# Side-chain swaps in a minibinder for a VOC domain protein

The target, a VOC domain-containing protein from Actinomycetota: MEIKGIVWVGTATDRYDEAVAFFRDVLGLDVFHESPNLTVLRTGSGEWVEVFGPGHEHFGEFDRGPVVEFLVDDVPAARAELEARGVAFLHEDHSWNGYTWAHFRGPDGNIYGITSGPYRGGEAA

The starting binder, 67 residues long: GPFSRSYFKPEALSPEELAFFIAFLRKLLAVLKRNPDASPEAIRENERSIREVERLLRAKEEEERRQ

Predicted complex (target, then binder):
């Protein structure tokens, strides 16, 4: 498999409003979608940053800081290669609307992932 | 992955949450239609998701009116 970049970052925090304000106002990321417990921001290149607040399903799952997802062409194939090298995945592959992803813990105990999908297309104006 | 609420059954969302979700899906569909790497299947799945969530919102609004 080829790692094609980092295209998605997710962070769960009980300081939700402060985190959103930091990404929006200090880092200047584009707010793509905002709701009470989920904000989706995008970088200038179209990469995704998601912030999860209390009550969101990932709030309890992302327990060690930001999760990053590495872009691959084929998540099932990349997963099989990683499993053959001893990587333990946390769940079955997830798919939604043309996106596929899977999370694993690295040797440092942090959560990482692999993903495929049209993250970089449709760049912001 | 994008929008982790994809694991949710939309039936469990409030009307306000459904409205937020519809707004998100419409923005994403516009992005996908401009992306040459987005497959026709991905675009169709997004269109179906919008229709499904819109139908659920209408049903919940109808139920509330009967009360």
């Amino acid at each position: 498999m080829e790692i094609k970049g980092i295209v998605w970052v997710g962070t769960a925090t009980d300081r939700y409003d402060e985190a959103v304000a930091f990404f929006r106002d200090v880092l200047g990321l584009d707010v793509f979608h905002e709701s009470p417990n989920l904000t989706v921001l995008r970088t200038g290149s179209g990469e995704w940053v998601e912030v999860f607040g209390p009550g969101h399903e990932h709030f309890g799952e992302f327990d060690r800081g930001p999760v990053v997802e590495f872009l691959v062409d084929d998540v099932p194939a990349a997963r099989a290669e990683l499993e053959a090298r001893g990587v333990a995945f946390l769940h079955e592959d997830h798919s939604w609307n043309g996106y596929t992803w899977a999370h694993f813990r690295g040797p440092d105990g942090n959560i990482y992932g692999i993903t495929s999908g049209p993250y970089r297309g449709g760049e912001a104006a | 992955g994008p929008f982790s609420r994809s694991y949710f059954k939309p039936e469990a969302l409030s009307p306000e949450e459904l409205a937020f979700f519809i707004a998100f899906l419409r923005k994403l569909l516009a992005v996908l239609k401009r992306n040459p790497d987005a497959s026709p299947e991905a675009i169709r799945e997004n269109e179906r998701s919008i229709r499904e969530v819109e139908r659920l919102l209408r049903a919940k609004e109808e139920e509330e009116r009967r009360q």

The site spans target strands rich in aromatics, including W8, F32, W48, W96 and W101, and loops around H56, N97 and P118. Every structure and effect on binding here is computed, not measured. Each variant is compared with the incumbent, the best design so far.

## 1. Positions 31 and 32

Q: What does V31I/L32V do to the starting binder?

A: Predicted binding is essentially unchanged, so the start remains the incumbent. Binder I31 keeps the target's F32 and trades G122 for R42, while binder V32 still rests on target P118.

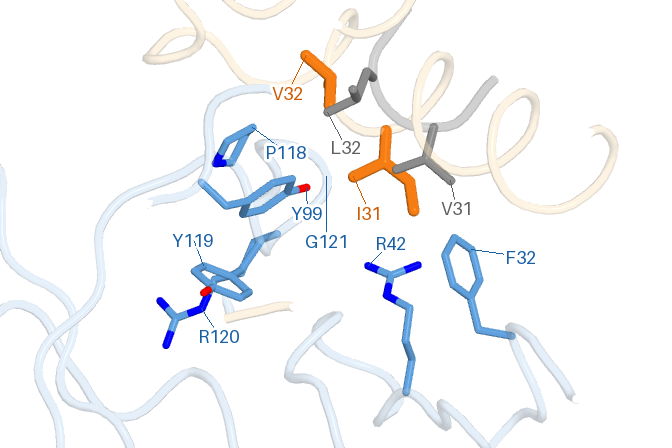
V31I/L32V near target F32, R42 and P118, with old side chains gray, new ones orange and target residues blue. Throughout, dashed lines are the polar contacts of just the one model drawn; the discussion ignores those that don't recur across predictions.

## 2. Positions 24 and 38

Q: How does F24M/A38K fare?

A: Predicted binding is weaker, and the binder cannot be placed reliably. Its F24 normally nestles among target F32, H33, W48 and W96, and its A38 against target P118. Losing the ring or crowding the loop could be responsible.

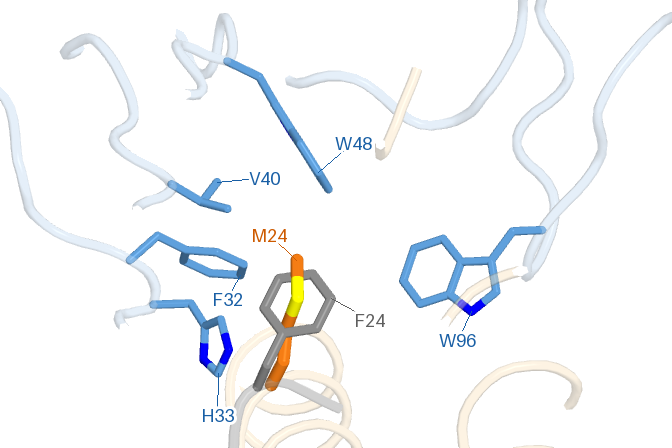
F24M beside target F32, H33, W48 and W96.

## 3. Positions 5 and 20

Q: What follows from R5L/F20H?

A: Predicted binding improves, making this the incumbent. Binder R5 only grazes target E57, whereas leucine packs against it and forms a backbone hydrogen bond. Binder position 20 stays at the fringe of target H33 and E34. Neither swap is tested alone.

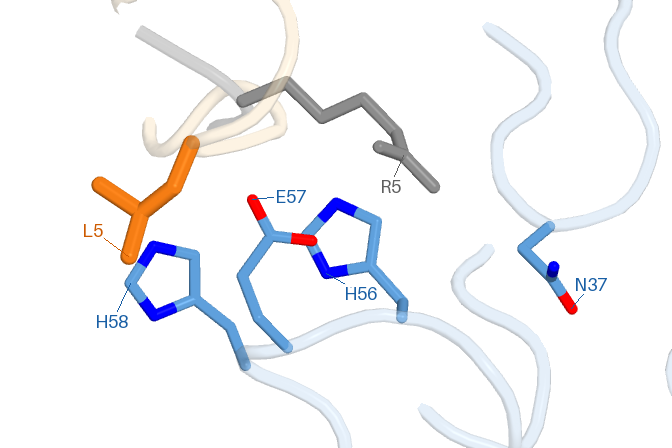
R5L near target H56, E57 and H58.

## 4. Positions 8 and 32

Q: What about F8M/L32N?

A: Predicted binding is stronger, and both swaps carry forward. Binder N32 keeps target P118 and adds a hydrogen bond to target Y99, something leucine's side chain cannot do. In the binder, M8 gives up the target's W96 and W101, but F3 gains its W8, F52 and F62. Either gain may help.

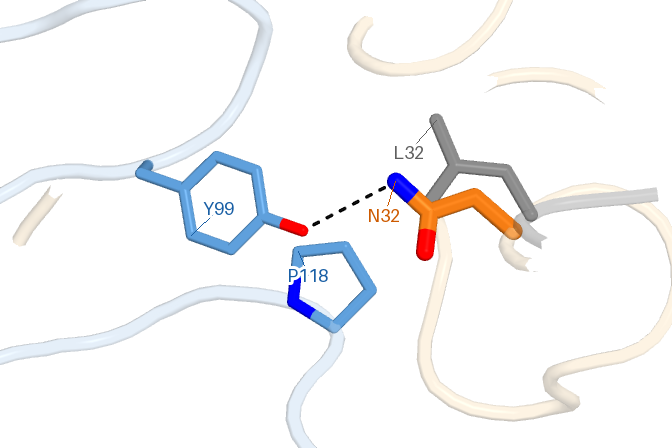
L32N with target Y99 and P118.

## 5. Positions 20 and 35

Q: Where does H20R/N35F lead?

A: To much weaker predicted binding. Binder H20 and N35 now hydrogen-bond to the target backbone at E34 and P118, and both bonds go, with F35 leaning on target G121 instead. Binder N32 also loses its bond to target Y99.

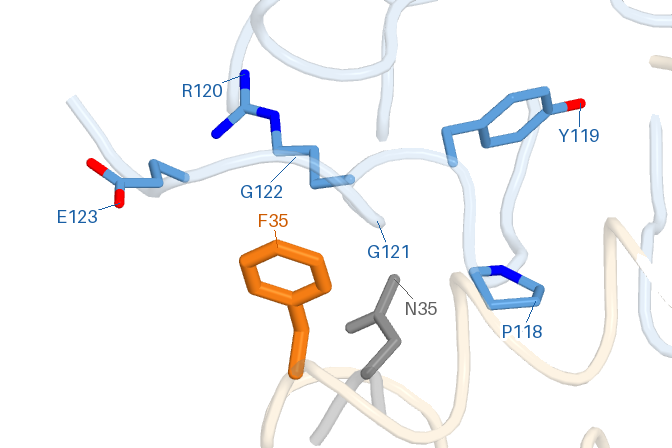
N35F along the target loop from P118 to E123.

## 6. Positions 3 and 27

Q: How does F3I/K27R compare?

A: Predicted binding is reduced. Binder I3 retains some aromatic neighbors but loses target H58, E61, H103 and the backbone bond to E50. Binder R27 gains a salt bridge to target D30 and shifts its hydrogen bond from target F32 to V31, apparently without compensating.

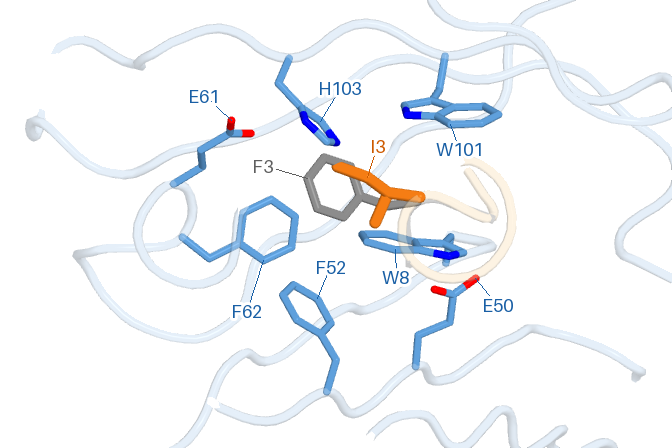
F3I among target W8, F52, F62 and H103.

## 7. Positions 2 and 42

Q: What happens with P2Y/A42Q?

A: Predicted binding falls sharply. Binder P2 sits among target W48, W96, Y99 and W101. Tyrosine instead takes the target's F62 and H103 from the binder's own F3, suggesting it is too large for proline's spot. Binder Q42 does add a bond to target G98.

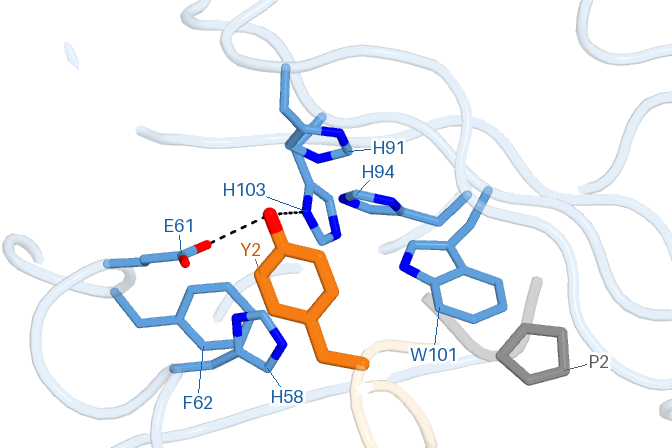
P2Y near target H58, E61, F62 and H103, with the old binder laid onto the new pose.

## 8. Positions 35 and 49

Q: What is the effect of N35H/S49H?

A: Predicted binding weakens. Binder H35 bonds to the target backbone at R120 instead of P118, while binder H49 keeps its bond to target N97 and reaches W96. The cost may be indirect: binder F24 loses target W96, and binder N32 loses target Y99 and P118.

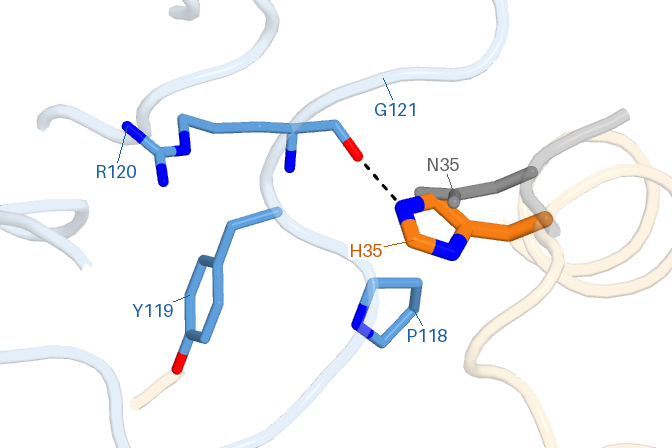
N35H beside target P118 and R120.

## 9. Positions 28 and 45

Q: And L28I/E45L?

A: Predicted binding is reduced. Binder I28, branched nearer the backbone than leucine, keeps target F32 and W96 but misses W48. Binder L45 lacks glutamate's hydrogen bond to the backbone of target G98 and hardly meets that loop.

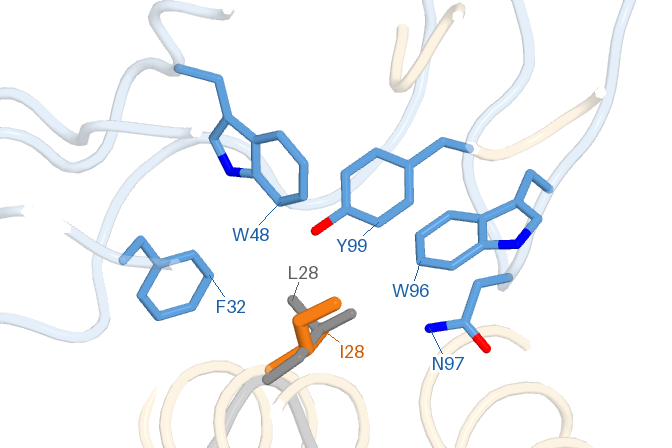
L28I among target F32, W48 and W96.

## 10. Positions 2 and 46

Q: What does P2K/N46D bring?

A: Far weaker predicted binding. Binder K2 forms a salt bridge to target E69, and binder D46 bonds to target N97. But position 2 leaves the target's W48, W96 and Y99, and binder G1 and F3 lose their backbone bonds. Proline's rigidity may be what organizes this end.

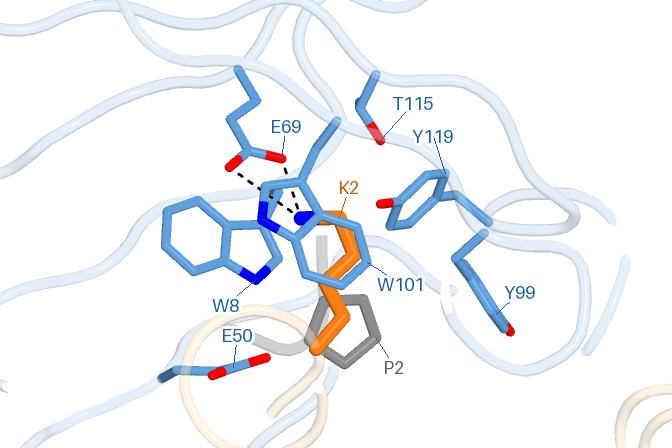
P2K near target W8, E69, W101 and Y119.

## 11. Positions 5 and 45

Q: How does L5D/E45W do?

A: Predicted binding is weaker. In the incumbent, binder L5 now lies against target L38, V40, W48 and W96, a greasy patch that probably disfavors charge; aspartate makes only glancing contact. Binder W45 packs against target N97 and G98 without glutamate's hydrogen bond.

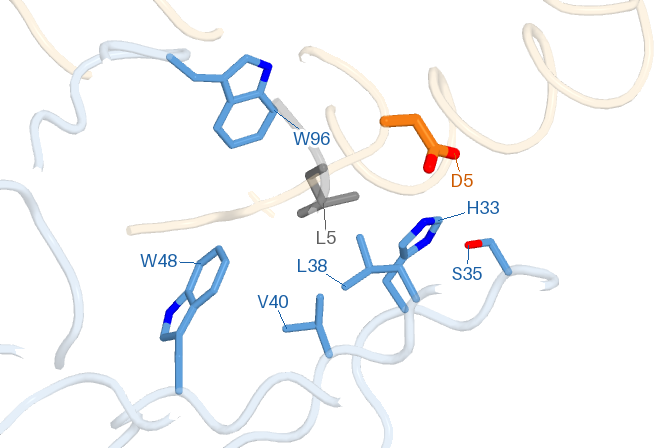
L5D near target L38, V40, W48 and W96.

## 12. Positions 37 and 46

Q: What comes of D37H/N46K?

A: Predicted binding is greatly reduced, and no dependable pose emerges. Binder D37 only brushes target P118 and Y119, as binder N46 does target N97, so their contacts do not explain the drop.

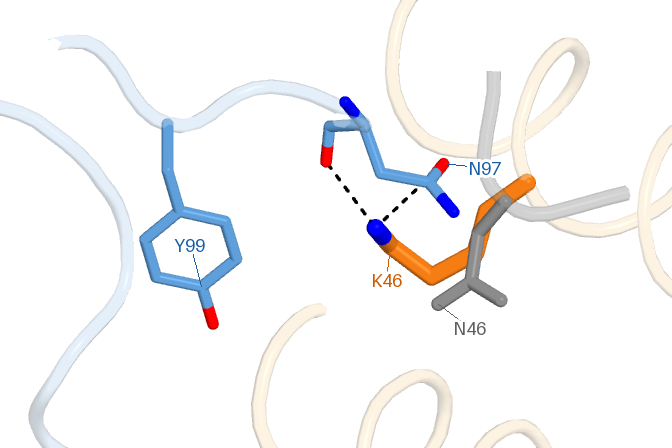
N46K near target N97 and Y99.

## 13. Positions 3 and 24

Q: Where does F3I/F24L land?

A: Below the incumbent in predicted binding. Binder I3 keeps its backbone bond to target E50 this time but again loses E61 and H103. Binder L24 no longer reaches target W96. Smaller aliphatic groups seem to cover less than the rings do.

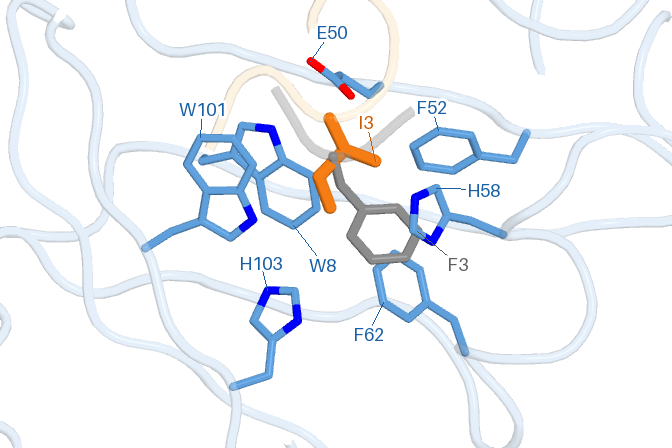
F3I among target W8, E50, F52, F62 and H103.

## 14. Positions 25 and 37

Q: What does L25V/D37P change?

A: Predicted binding is much weaker, with no trustworthy placement of the binder. Its L25 normally touches target W96, which shorter valine might miss, and proline could reshape the binder loop at 37. Both explanations are guesses.

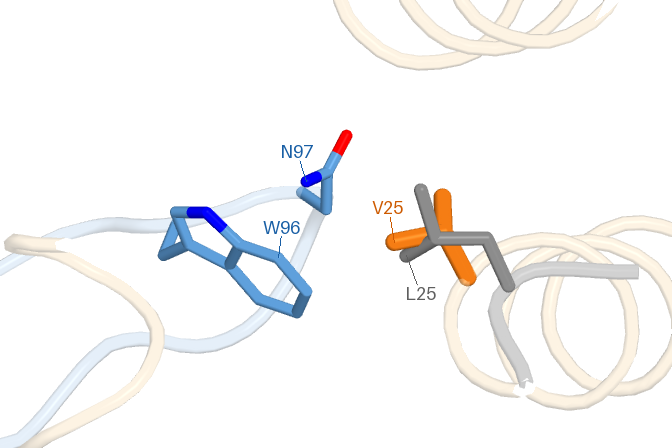
L25V beside target W96 and N97.

## 15. Positions 24 and 28

Q: How about F24M/L28F?

A: Predicted binding drops steeply. Binder F28 keeps leucine's target partners, F32, W48 and W96, but binder M24 loses F32 and only skims H33 and W96. Binder F3 and S4 also lose backbone bonds. A ring at 28 apparently cannot replace one at 24.

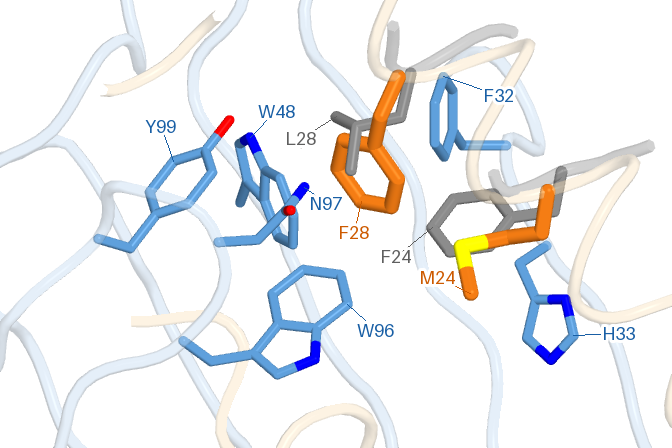
F24M/L28F among target F32, H33, W48 and W96.

## 16. Positions 4 and 46

Q: What results from S4A/N46T?

A: Predicted binding is improved, and both swaps are kept. Binder A4 trades serine's side-chain bond to target E50 for packing, while retaining backbone bonds to target E50 and H56. Binder L5 gains a backbone bond to target E50, and binder T46 one to target N97. The credit cannot be divided.

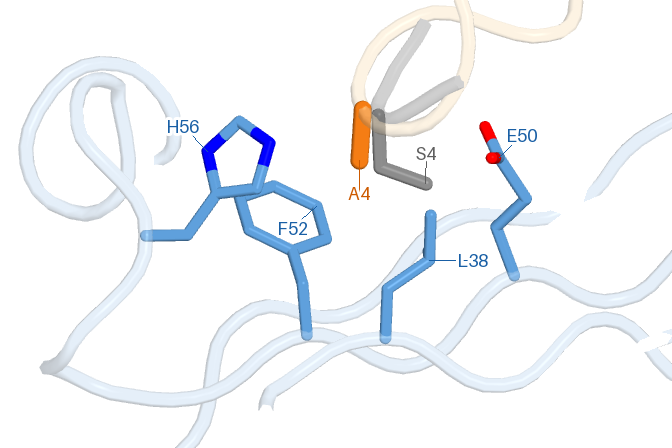
S4A against target L38, E50, F52 and H56.

## What this target wants

The best design carries S4A/R5L/F8M/F20H/L32N/N46T, and its predicted binding is far stronger than the start's, with a confidently modelled interface.

Its sequence: GPFALSYMKPEALSPEELAHFIAFLRKLLAVNKRNPDASPEAIRETERSIREVERLLRAKEEEERRQ

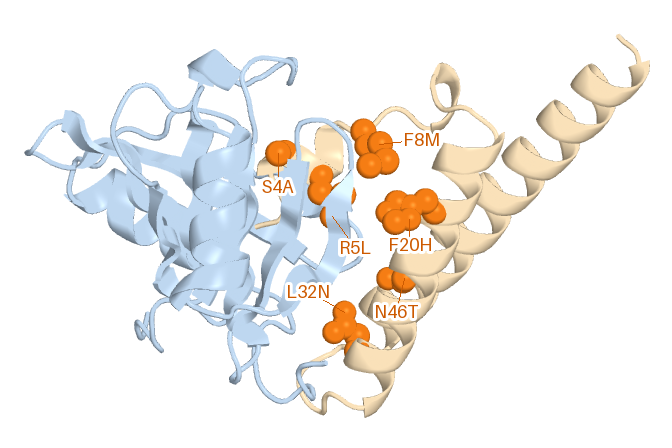
The final complex, target pale blue and binder pale orange, with side chains that differ from the start as orange spheres.

Because swaps come in pairs, single-position preferences are inferences. At the binder's N-terminus, the predictions favor compact P2 among the target's tryptophans, aromatic F3 against target F52, F62 and H103, small A4, and hydrophobic L5, with the backbone bonded to target E50 and H56.

On the binder's second helix, they favor a ring at 24 and leucines at 25 and 28, all touching target W96. Around this core they favor polar binder residues: H20 for target E34, N32 for Y99, N35 for the P118 backbone, and E45, T46 and S49 for the N97 loop.

The predictions argue against bulk or charge at binder position 2, aliphatic replacements for F3 or F24, aspartate at 5, rings at 35, hydrophobic residues at 45 and charge at 46. Both variants that replace binder D37 also fare poorly. A new salt bridge does not appear to repay lost packing against this target's aromatic surface.